User: The target is a DUF86 domain-containing protein from Opitutae.

Target sequence: MPRKLEKLVHDARGACDELRTFTRGKTYEDLLEDRGLQLILERLFEVLGEALNRLRNLDEEAFQQITDGHRIIGTRNLLAHGYDVVDHEILWAAVQSSLGHLEKDLERILHT

Starting minibinder: MRRRRRHLSRRERRRRRRRRRRELEVLIPEYKKMIEELKEEEEANGGGDEEIQDNLTFFTYNLKIMKKEYKALKKAQ

Predicted starting complex, target first:
């Protein structure tokens, strides 16, 4: 595996690990009441989406193994456009429903 | 030690549902507008733009969920 691809995969996994750490034991209502947590999730999804976008540009075949890749990159693009279209429920749902699949897809890429 | 989940009162739950409904009334038109603009840009570019496809996938998926959520919130009134 190319060194650049491996680094991008590890960057994406690192963001996933942090997303889990900051949301462990939390509810959606906790997120709505905690502006700091909102900003943390926003930043982590920006990091994650950027890593996946760079991964796709480096190795599209590897990117095709990531089921939710396009949606996660789109989330990063949303955050870059500003607050008018940001919906924290989308970020929360992504943590709850997509993170596990993403982590498995990234692990699979590392063992190819 | 695991923390217990916070419980919302009935009044707090109603307040949050009303706020979410109002948020969706803003977000749904904005997402529709974004989708229309992206489709126009795709036609102008002849298709195949990867960033446009990412954004269309994102807004279309979430708009569908928002509409379903909004419909449910309206019925609960």

All structures and binding effects here are computed, not measured.

The first mutant combines Tyr31→Leu and Glu51→Asp. Binder Tyr31 hydrogen-bonds to the backbone of target Val85 and lies against Val85 and Ile90, while binder Glu51 grazes target Asn77. Is it correct that this outperforms the start?

Advisor: Incorrect; it is predicted to underperform, so the start remains the working design. No reliable binding pose emerges. Leucine's side chain cannot hydrogen-bond, which may matter, though either replacement could be responsible.

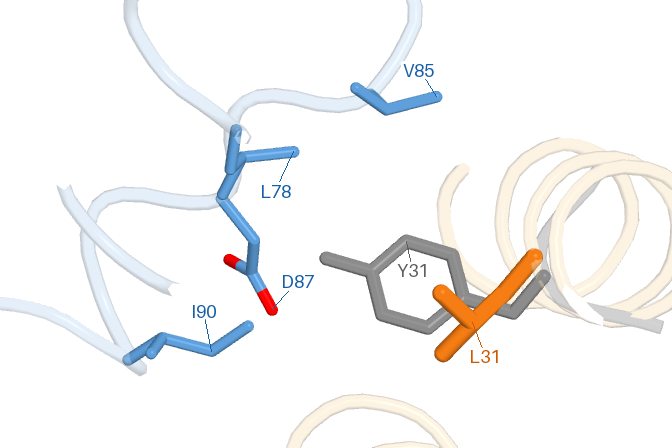
Tyr31→Leu overlaid on the earlier pose near Val85 and Ile90, with the old side chain gray, the new one orange and target residues blue. In every panel, a dashed line is a polar contact in that particular model; some don't hold up in repeat predictions, and the text doesn't count them.

User: Next come Tyr31→Phe and Phe59→Trp. Binder Phe59 rests on target Leu78. Which way does affinity move?

Advisor: Downward, by prediction, again without a dependable pose. The missing tyrosine hydroxyl and tryptophan's extra bulk are both plausible causes.

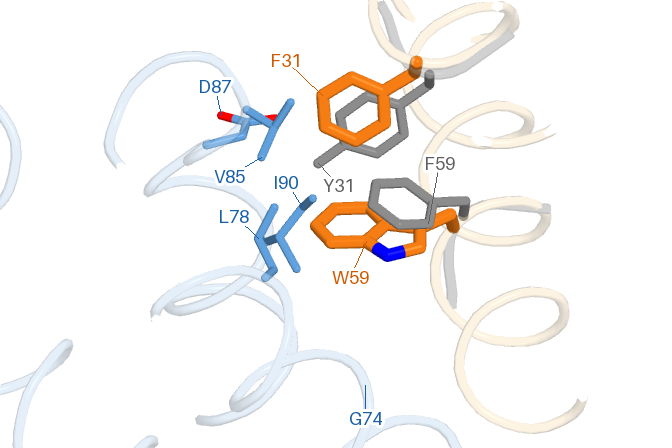
Tyr31→Phe and Phe59→Trp overlaid on the earlier pose near target Leu78, Val85 and Ile90.

User: Now Phe59→Trp accompanies Glu69→Asp. Binder Glu69 sits near the like-charged target Glu89. Does this mutant hold on more tightly?

Advisor: Seemingly not; its predicted grip loosens and its placement is uncertain. Both tryptophan mutants fare worse, hinting at limited room beside target Leu78, but neither isolates that replacement.

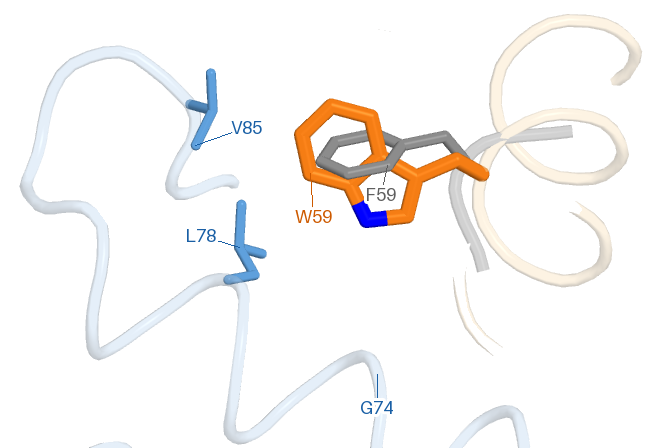
Phe59→Trp overlaid on the earlier pose near target Gly74, Leu78 and Val85.

User: Consider Arg4→Glu with Glu50→Leu. Binder Arg4 has no steady target contact. Binder Glu50 leans on and salt-bridges target Arg56, but also lies near target Glu60. Does this outperform the working design?

Advisor: Yes, by a large predicted margin, and it becomes the working design. Leu50 still rests on target Arg56, while binder Glu4 makes no lasting contact. Removing repulsion from target Glu60 may outweigh losing the salt bridge, although the replacements' effects cannot be separated.

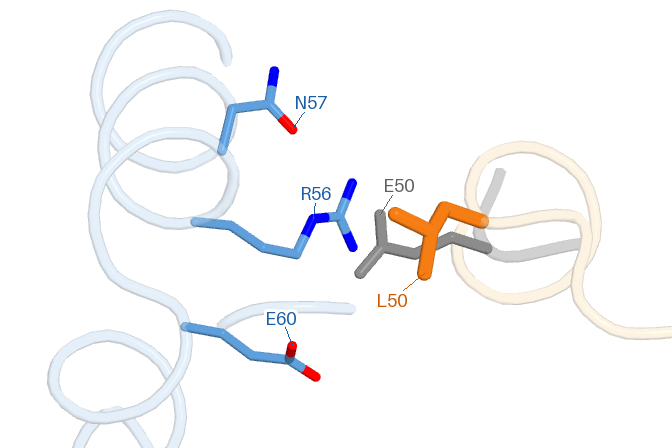
Glu50→Leu beside target Arg56 and Glu60.

User: With Leu27→Ala and Tyr31→His, where does affinity go? Binder Leu27 touches target Asp87, and Tyr31 still engages target Val85 and Ile90.

Advisor: Sharply downward in the prediction. Ala27 loses contact and His31 only brushes target Val85. Binder Tyr61 gains a hydrogen bond to target Ser97, but that apparently cannot compensate for smaller side chains covering less of this patch.

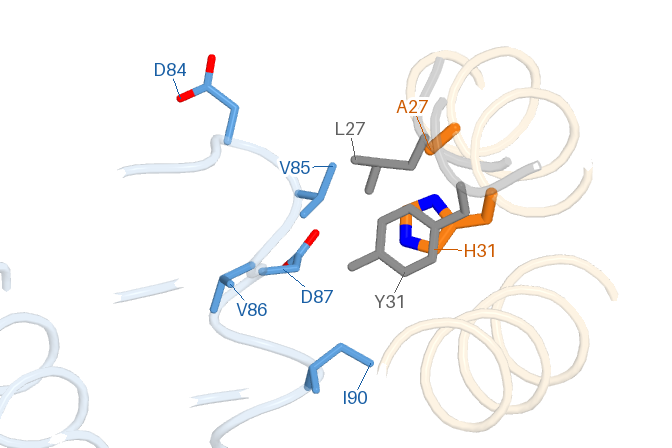
Leu27→Ala and Tyr31→His near target Val85, Asp87 and Ile90.

User: Binder Glu51 only skims target Asn77 and His81. Does Glu51→Lys hold tighter?

Advisor: Seemingly not; the modelled grip loosens greatly, with no trustworthy pose. Such faint contacts don't explain the loss, though reversing the charge might disturb the local electrostatics.

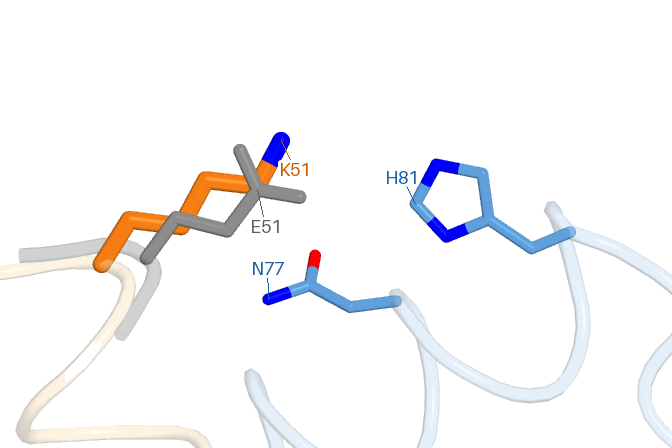
Glu51→Lys overlaid on the earlier pose near target Asn77 and His81.

User: Binder Asn55 hydrogen-bonds to target Asn77, and binder Tyr61 lies against target Arg71. Is it right that Asn55→His with Tyr61→Phe outperforms the working design?

Advisor: No; it is predicted to do far worse and finds no convincing pose. Histidine may fit poorly where the small amide bonds, or the tyrosine hydroxyl may matter.

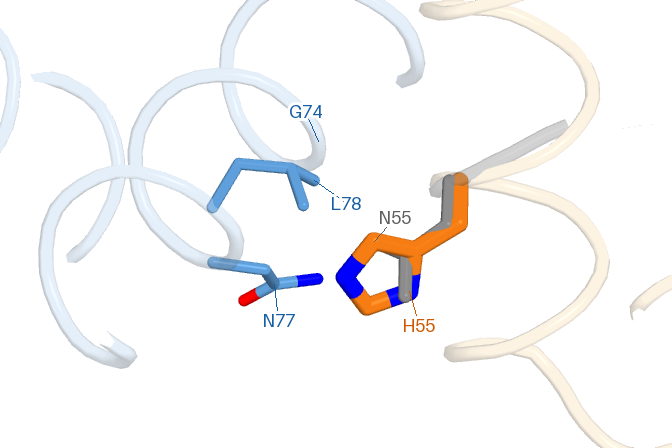
Asn55→His overlaid on the earlier pose near target Gly74, Asn77 and Leu78.

User: How does affinity shift with Glu12→Lys and Gln53→Asn? Binder Glu12 lacks a steady contact, while Gln53 rests on target His70.

Advisor: Predicted affinity falls. Neither new residue keeps a steady contact. Binder Asp54 leaves target Ile73, and binder Thr57 leaves target His70 and Arg71. Meanwhile binder Met34 meets target His81, and binder Glu30 nears the like-charged target Asp84. Asparagine may be too short to reach His70, though Lys12 could contribute.

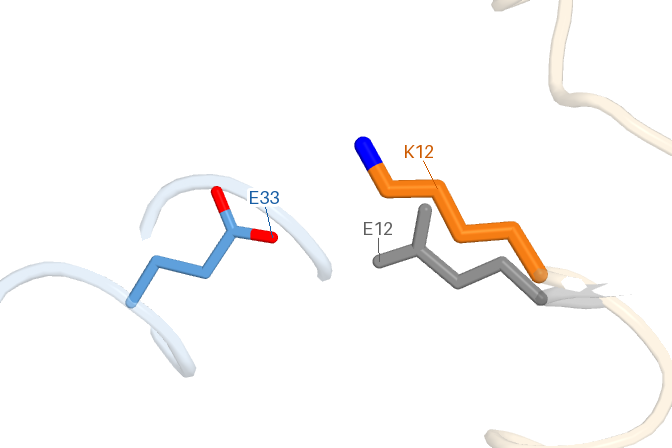
Glu12→Lys near target Glu33.

User: Binder Arg20 salt-bridges target Asp87 and Glu89, and binder Phe58 nestles against target Gly74, Thr75, Leu78 and Ile90. Does Arg20→Trp with Phe58→Leu grip more firmly?

Advisor: Seemingly not; the predicted hold is far weaker and the pose unresolved. Tryptophan cannot form those salt bridges, and leucine probably fills less of the space over target Gly74. Either loss could be costly.

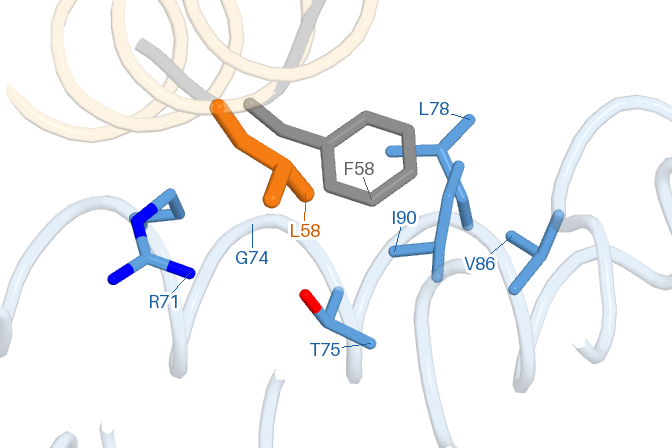
Phe58→Leu overlaid on the earlier pose near target Gly74, Thr75, Leu78 and Ile90.

User: Back at binder Gln53, against target His70, does Gln53→Leu outperform the working design?

Advisor: Yes, it is predicted to, and it is carried forward. Leu53 keeps the contact with His70. A nonpolar side chain probably suits the ring's face, and leucine also favors a helix more than the asparagine tried earlier.

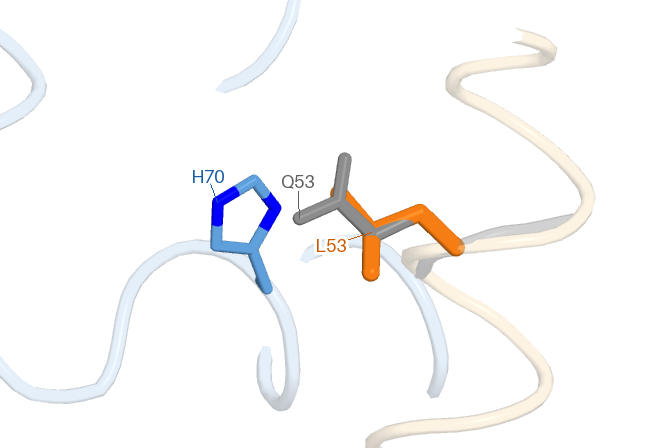
Gln53→Leu beside target His70.

User: Binder Met66 lies on target Ile90. Which direction does Met66→Ser take affinity?

Advisor: Steeply down, as computed. Ser66 hardly reaches Ile90, even though binder Tyr61 gains a hydrogen bond to target Ser97 and binder Glu69 settles against target Glu89. A short, polar side chain likely leaves the isoleucine poorly covered.

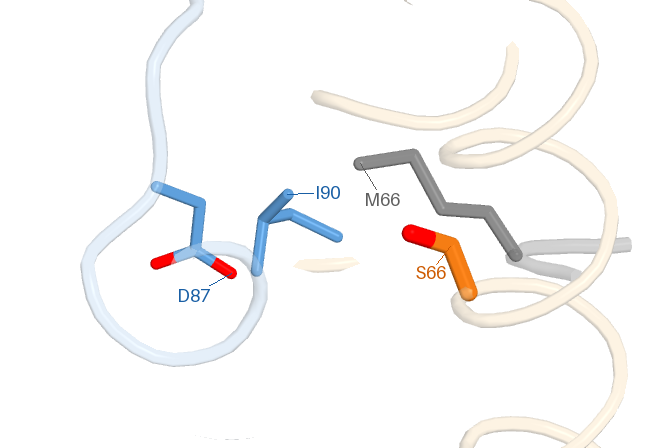
Met66→Ser near target Asp87 and Ile90.

User: Binder Asp54 salt-bridges target Arg56, hydrogen-bonds to His70 and touches Ile73. Does Asp54→Ile hold on more tightly?

Advisor: Seemingly not; the predicted grip is much looser, with no reliable pose. Isoleucine can make neither polar interaction, so this site appears to need the carboxylate.

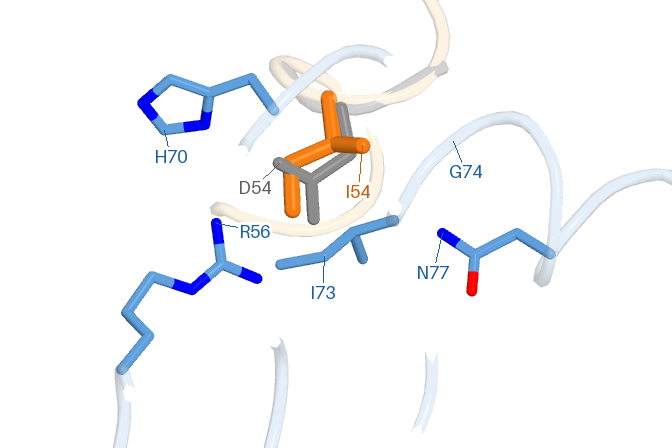
Asp54→Ile overlaid on the earlier pose near target Arg56, His70 and Ile73.

User: Take Arg17→Ile with Phe58→Tyr. Binder Arg17 has no steady contact, and Phe58 occupies the patch around target Gly74. Is it correct that this beats the working design?

Advisor: Incorrect; it is predicted to underperform. Tyr58 keeps the phenylalanine's contacts and Ile17 makes none, so the contacts don't account for the drop.

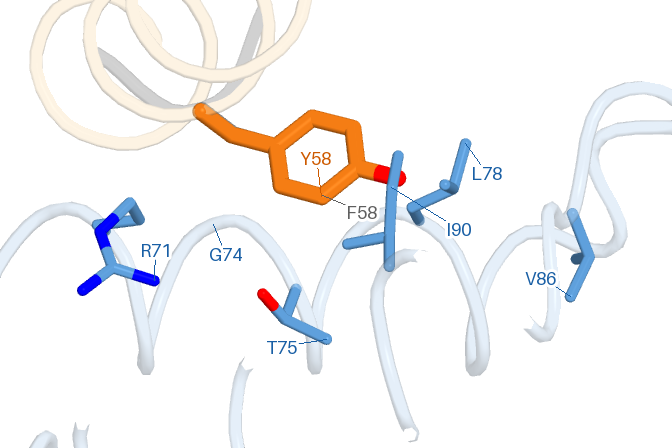
Phe58→Tyr among target Gly74, Thr75, Leu78 and Ile90.

User: Where does affinity move if Phe58→Tyr is paired with Arg5→Leu? Binder Arg5 has no lasting target contact here.

Advisor: Nowhere much; the prediction stays put, as does the working design. Leu5 makes no steady contact, and Tyr58 seems to fill the same space as phenylalanine.

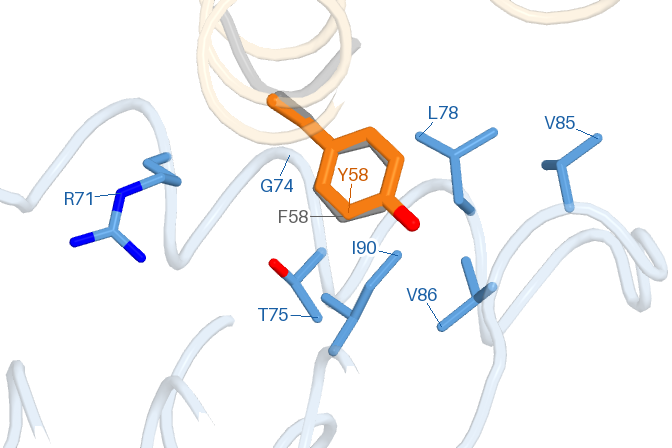
Phe58→Tyr beside target Gly74, Leu78 and Val85.

User: Now Phe58→Tyr comes with Arg16→Met. Binder Arg16 touches target Glu29 and salt-bridges it and Glu33. Is the hold tighter?

Advisor: Seemingly not; the modelled grip stays similar, so nothing is adopted. Tyr58 keeps its neighbors, and Met16 still touches target Glu29. The lost salt bridges appear dispensable, perhaps because they are exposed to water.

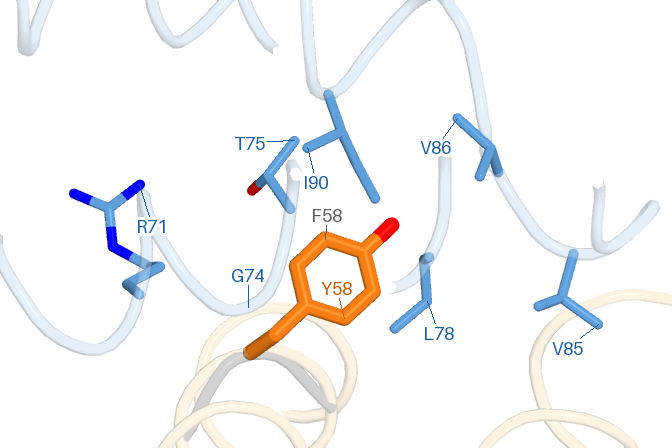
Phe58→Tyr near target Thr75, Leu78 and Ile90.

User: Does Phe58→Tyr alone, on that same patch, outperform the working design?

Advisor: No; predicted performance is on par, and Phe58 stays. The contacts are unchanged, so the hydroxyl seems tolerated without helping. This points to Arg17→Ile in the earlier drop, possibly because isoleucine suits a helix less well.

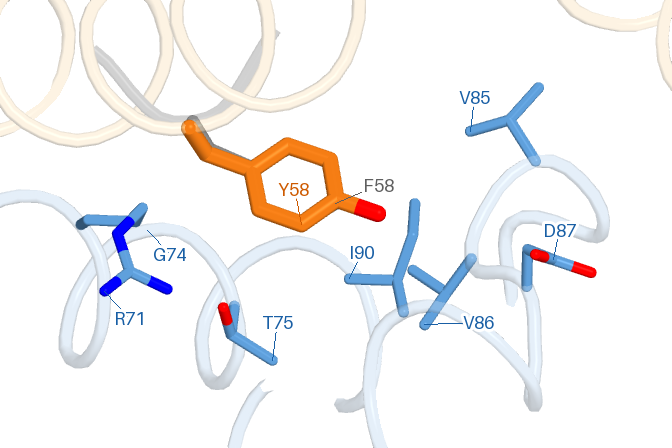
Phe58→Tyr near target Gly74, Thr75 and Ile90.

User: Which way does affinity go with Arg16→Met and Met66→Ser, at the contacts with target Glu29 and Glu33 and with target Ile90, respectively?

Advisor: Far downward, by prediction. Met16 only grazes Glu29 and Ser66 loses contact, while binder Phe58 picks up target Val86. Serine is the likely cause, since it produces a large drop alone.

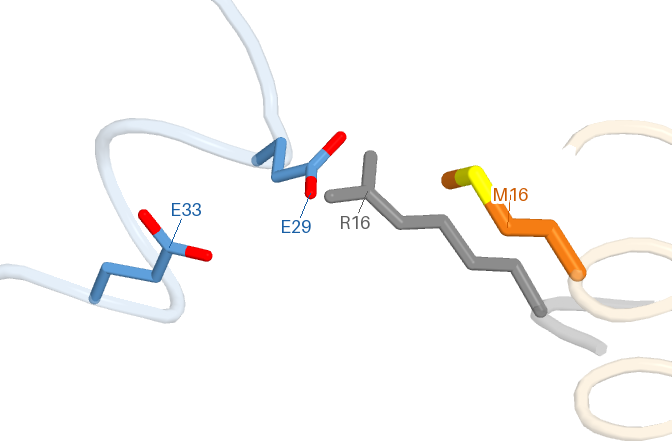
Arg16→Met near target Glu29 and Glu33.

User: Binder Thr57 sits against target His70 and Arg71. Does Thr57→Val hold more tightly?

Advisor: Seemingly not; the predicted grip is similar, and Thr57 is retained. Valine has nearly the same shape and keeps the same contacts, suggesting that shape matters more here than the hydroxyl.

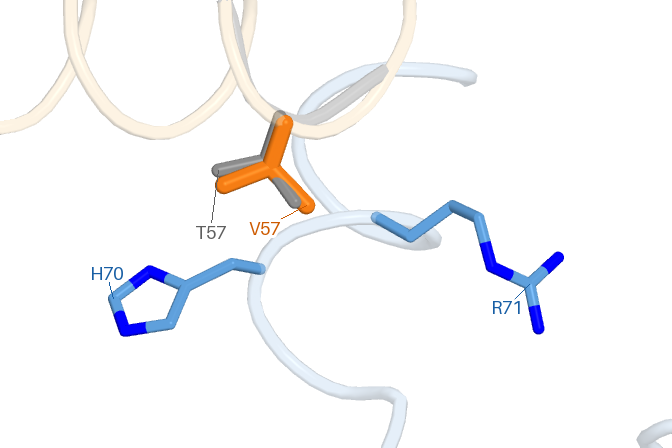
Thr57→Val beside target His70 and Arg71.

User: Neither binder Arg6 nor Arg21 steadily touches the target in the working design. Is it correct that Arg6→Pro with Arg21→Met outperforms it?

Advisor: Correct; it is predicted to do better and becomes the working design. Neither new residue contacts the target, and binder Glu23 is no longer near the like-charged target Asp87. That separation also occurs in weaker mutants, so the contacts leave the gain unexplained.

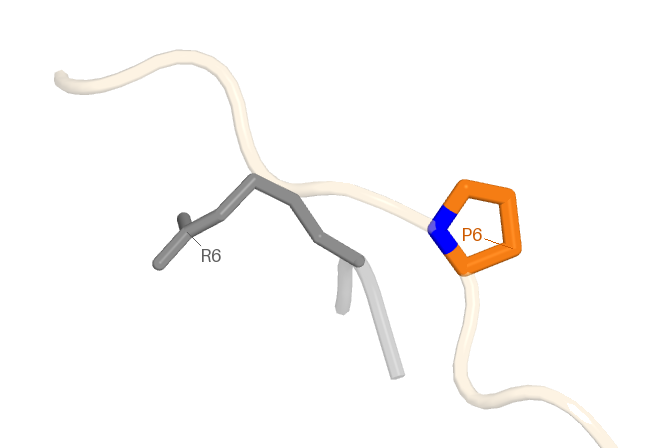
Arg6→Pro with the earlier binder overlaid on the new pose and no target residue close enough to draw.

User: Which design is best overall, and what does this target want?

Advisor: The best carries Arg4→Glu, Arg6→Pro, Arg21→Met, Glu50→Leu and Gln53→Leu. It is predicted to bind far better than the start, with a confidently modelled interface.

Final sequence: MRRERPHLSRRERRRRRRRRMRELEVLIPEYKKMIEELKEEEEANGGGDLEILDNLTFFTYNLKIMKKEYKALKKAQ

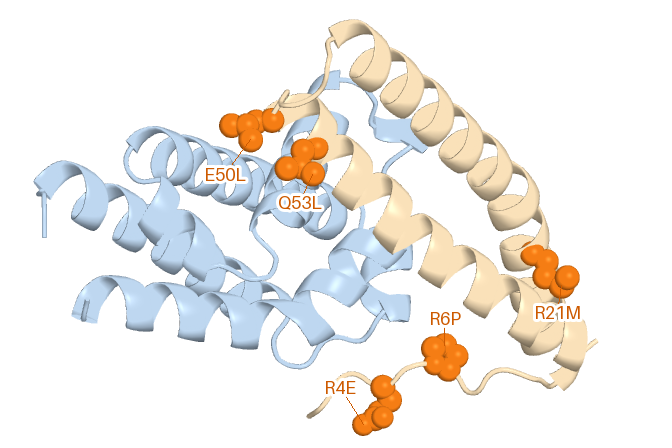
The final complex, with the target pale blue, the binder pale orange and side chains changed from the start as orange spheres.

The predictions favor an interface carried mainly by the binder's second helix. It offers an aromatic ring at 58, phenylalanine or tyrosine, over target Gly74, Thr75, Leu78 and Ile90, and a long nonpolar side chain at 66 against target Ile90. Binder Asp54 supplies a carboxylate for target Arg56 and His70. Beside it, leucine is favored at 53 and probably at 50, while threonine or valine serves at 57.

Evidence from paired replacements, which is less certain, favors keeping binder Tyr31 on target Val85, Leu27 on target Asp87 and Arg20 by target Asp87 and Glu89. The same goes for binder Asn55, Phe59 and Tyr61, which meet target Asn77, Leu78 and Arg71, respectively.

The predictions argue against lysine at binder position 51, isoleucine at 54 and serine at 66, and more tentatively against tryptophan at 59 and isoleucine at 17. Nonpolar side chains are favored where they cover target surface, provided they do not displace a central polar anchor such as binder Asp54.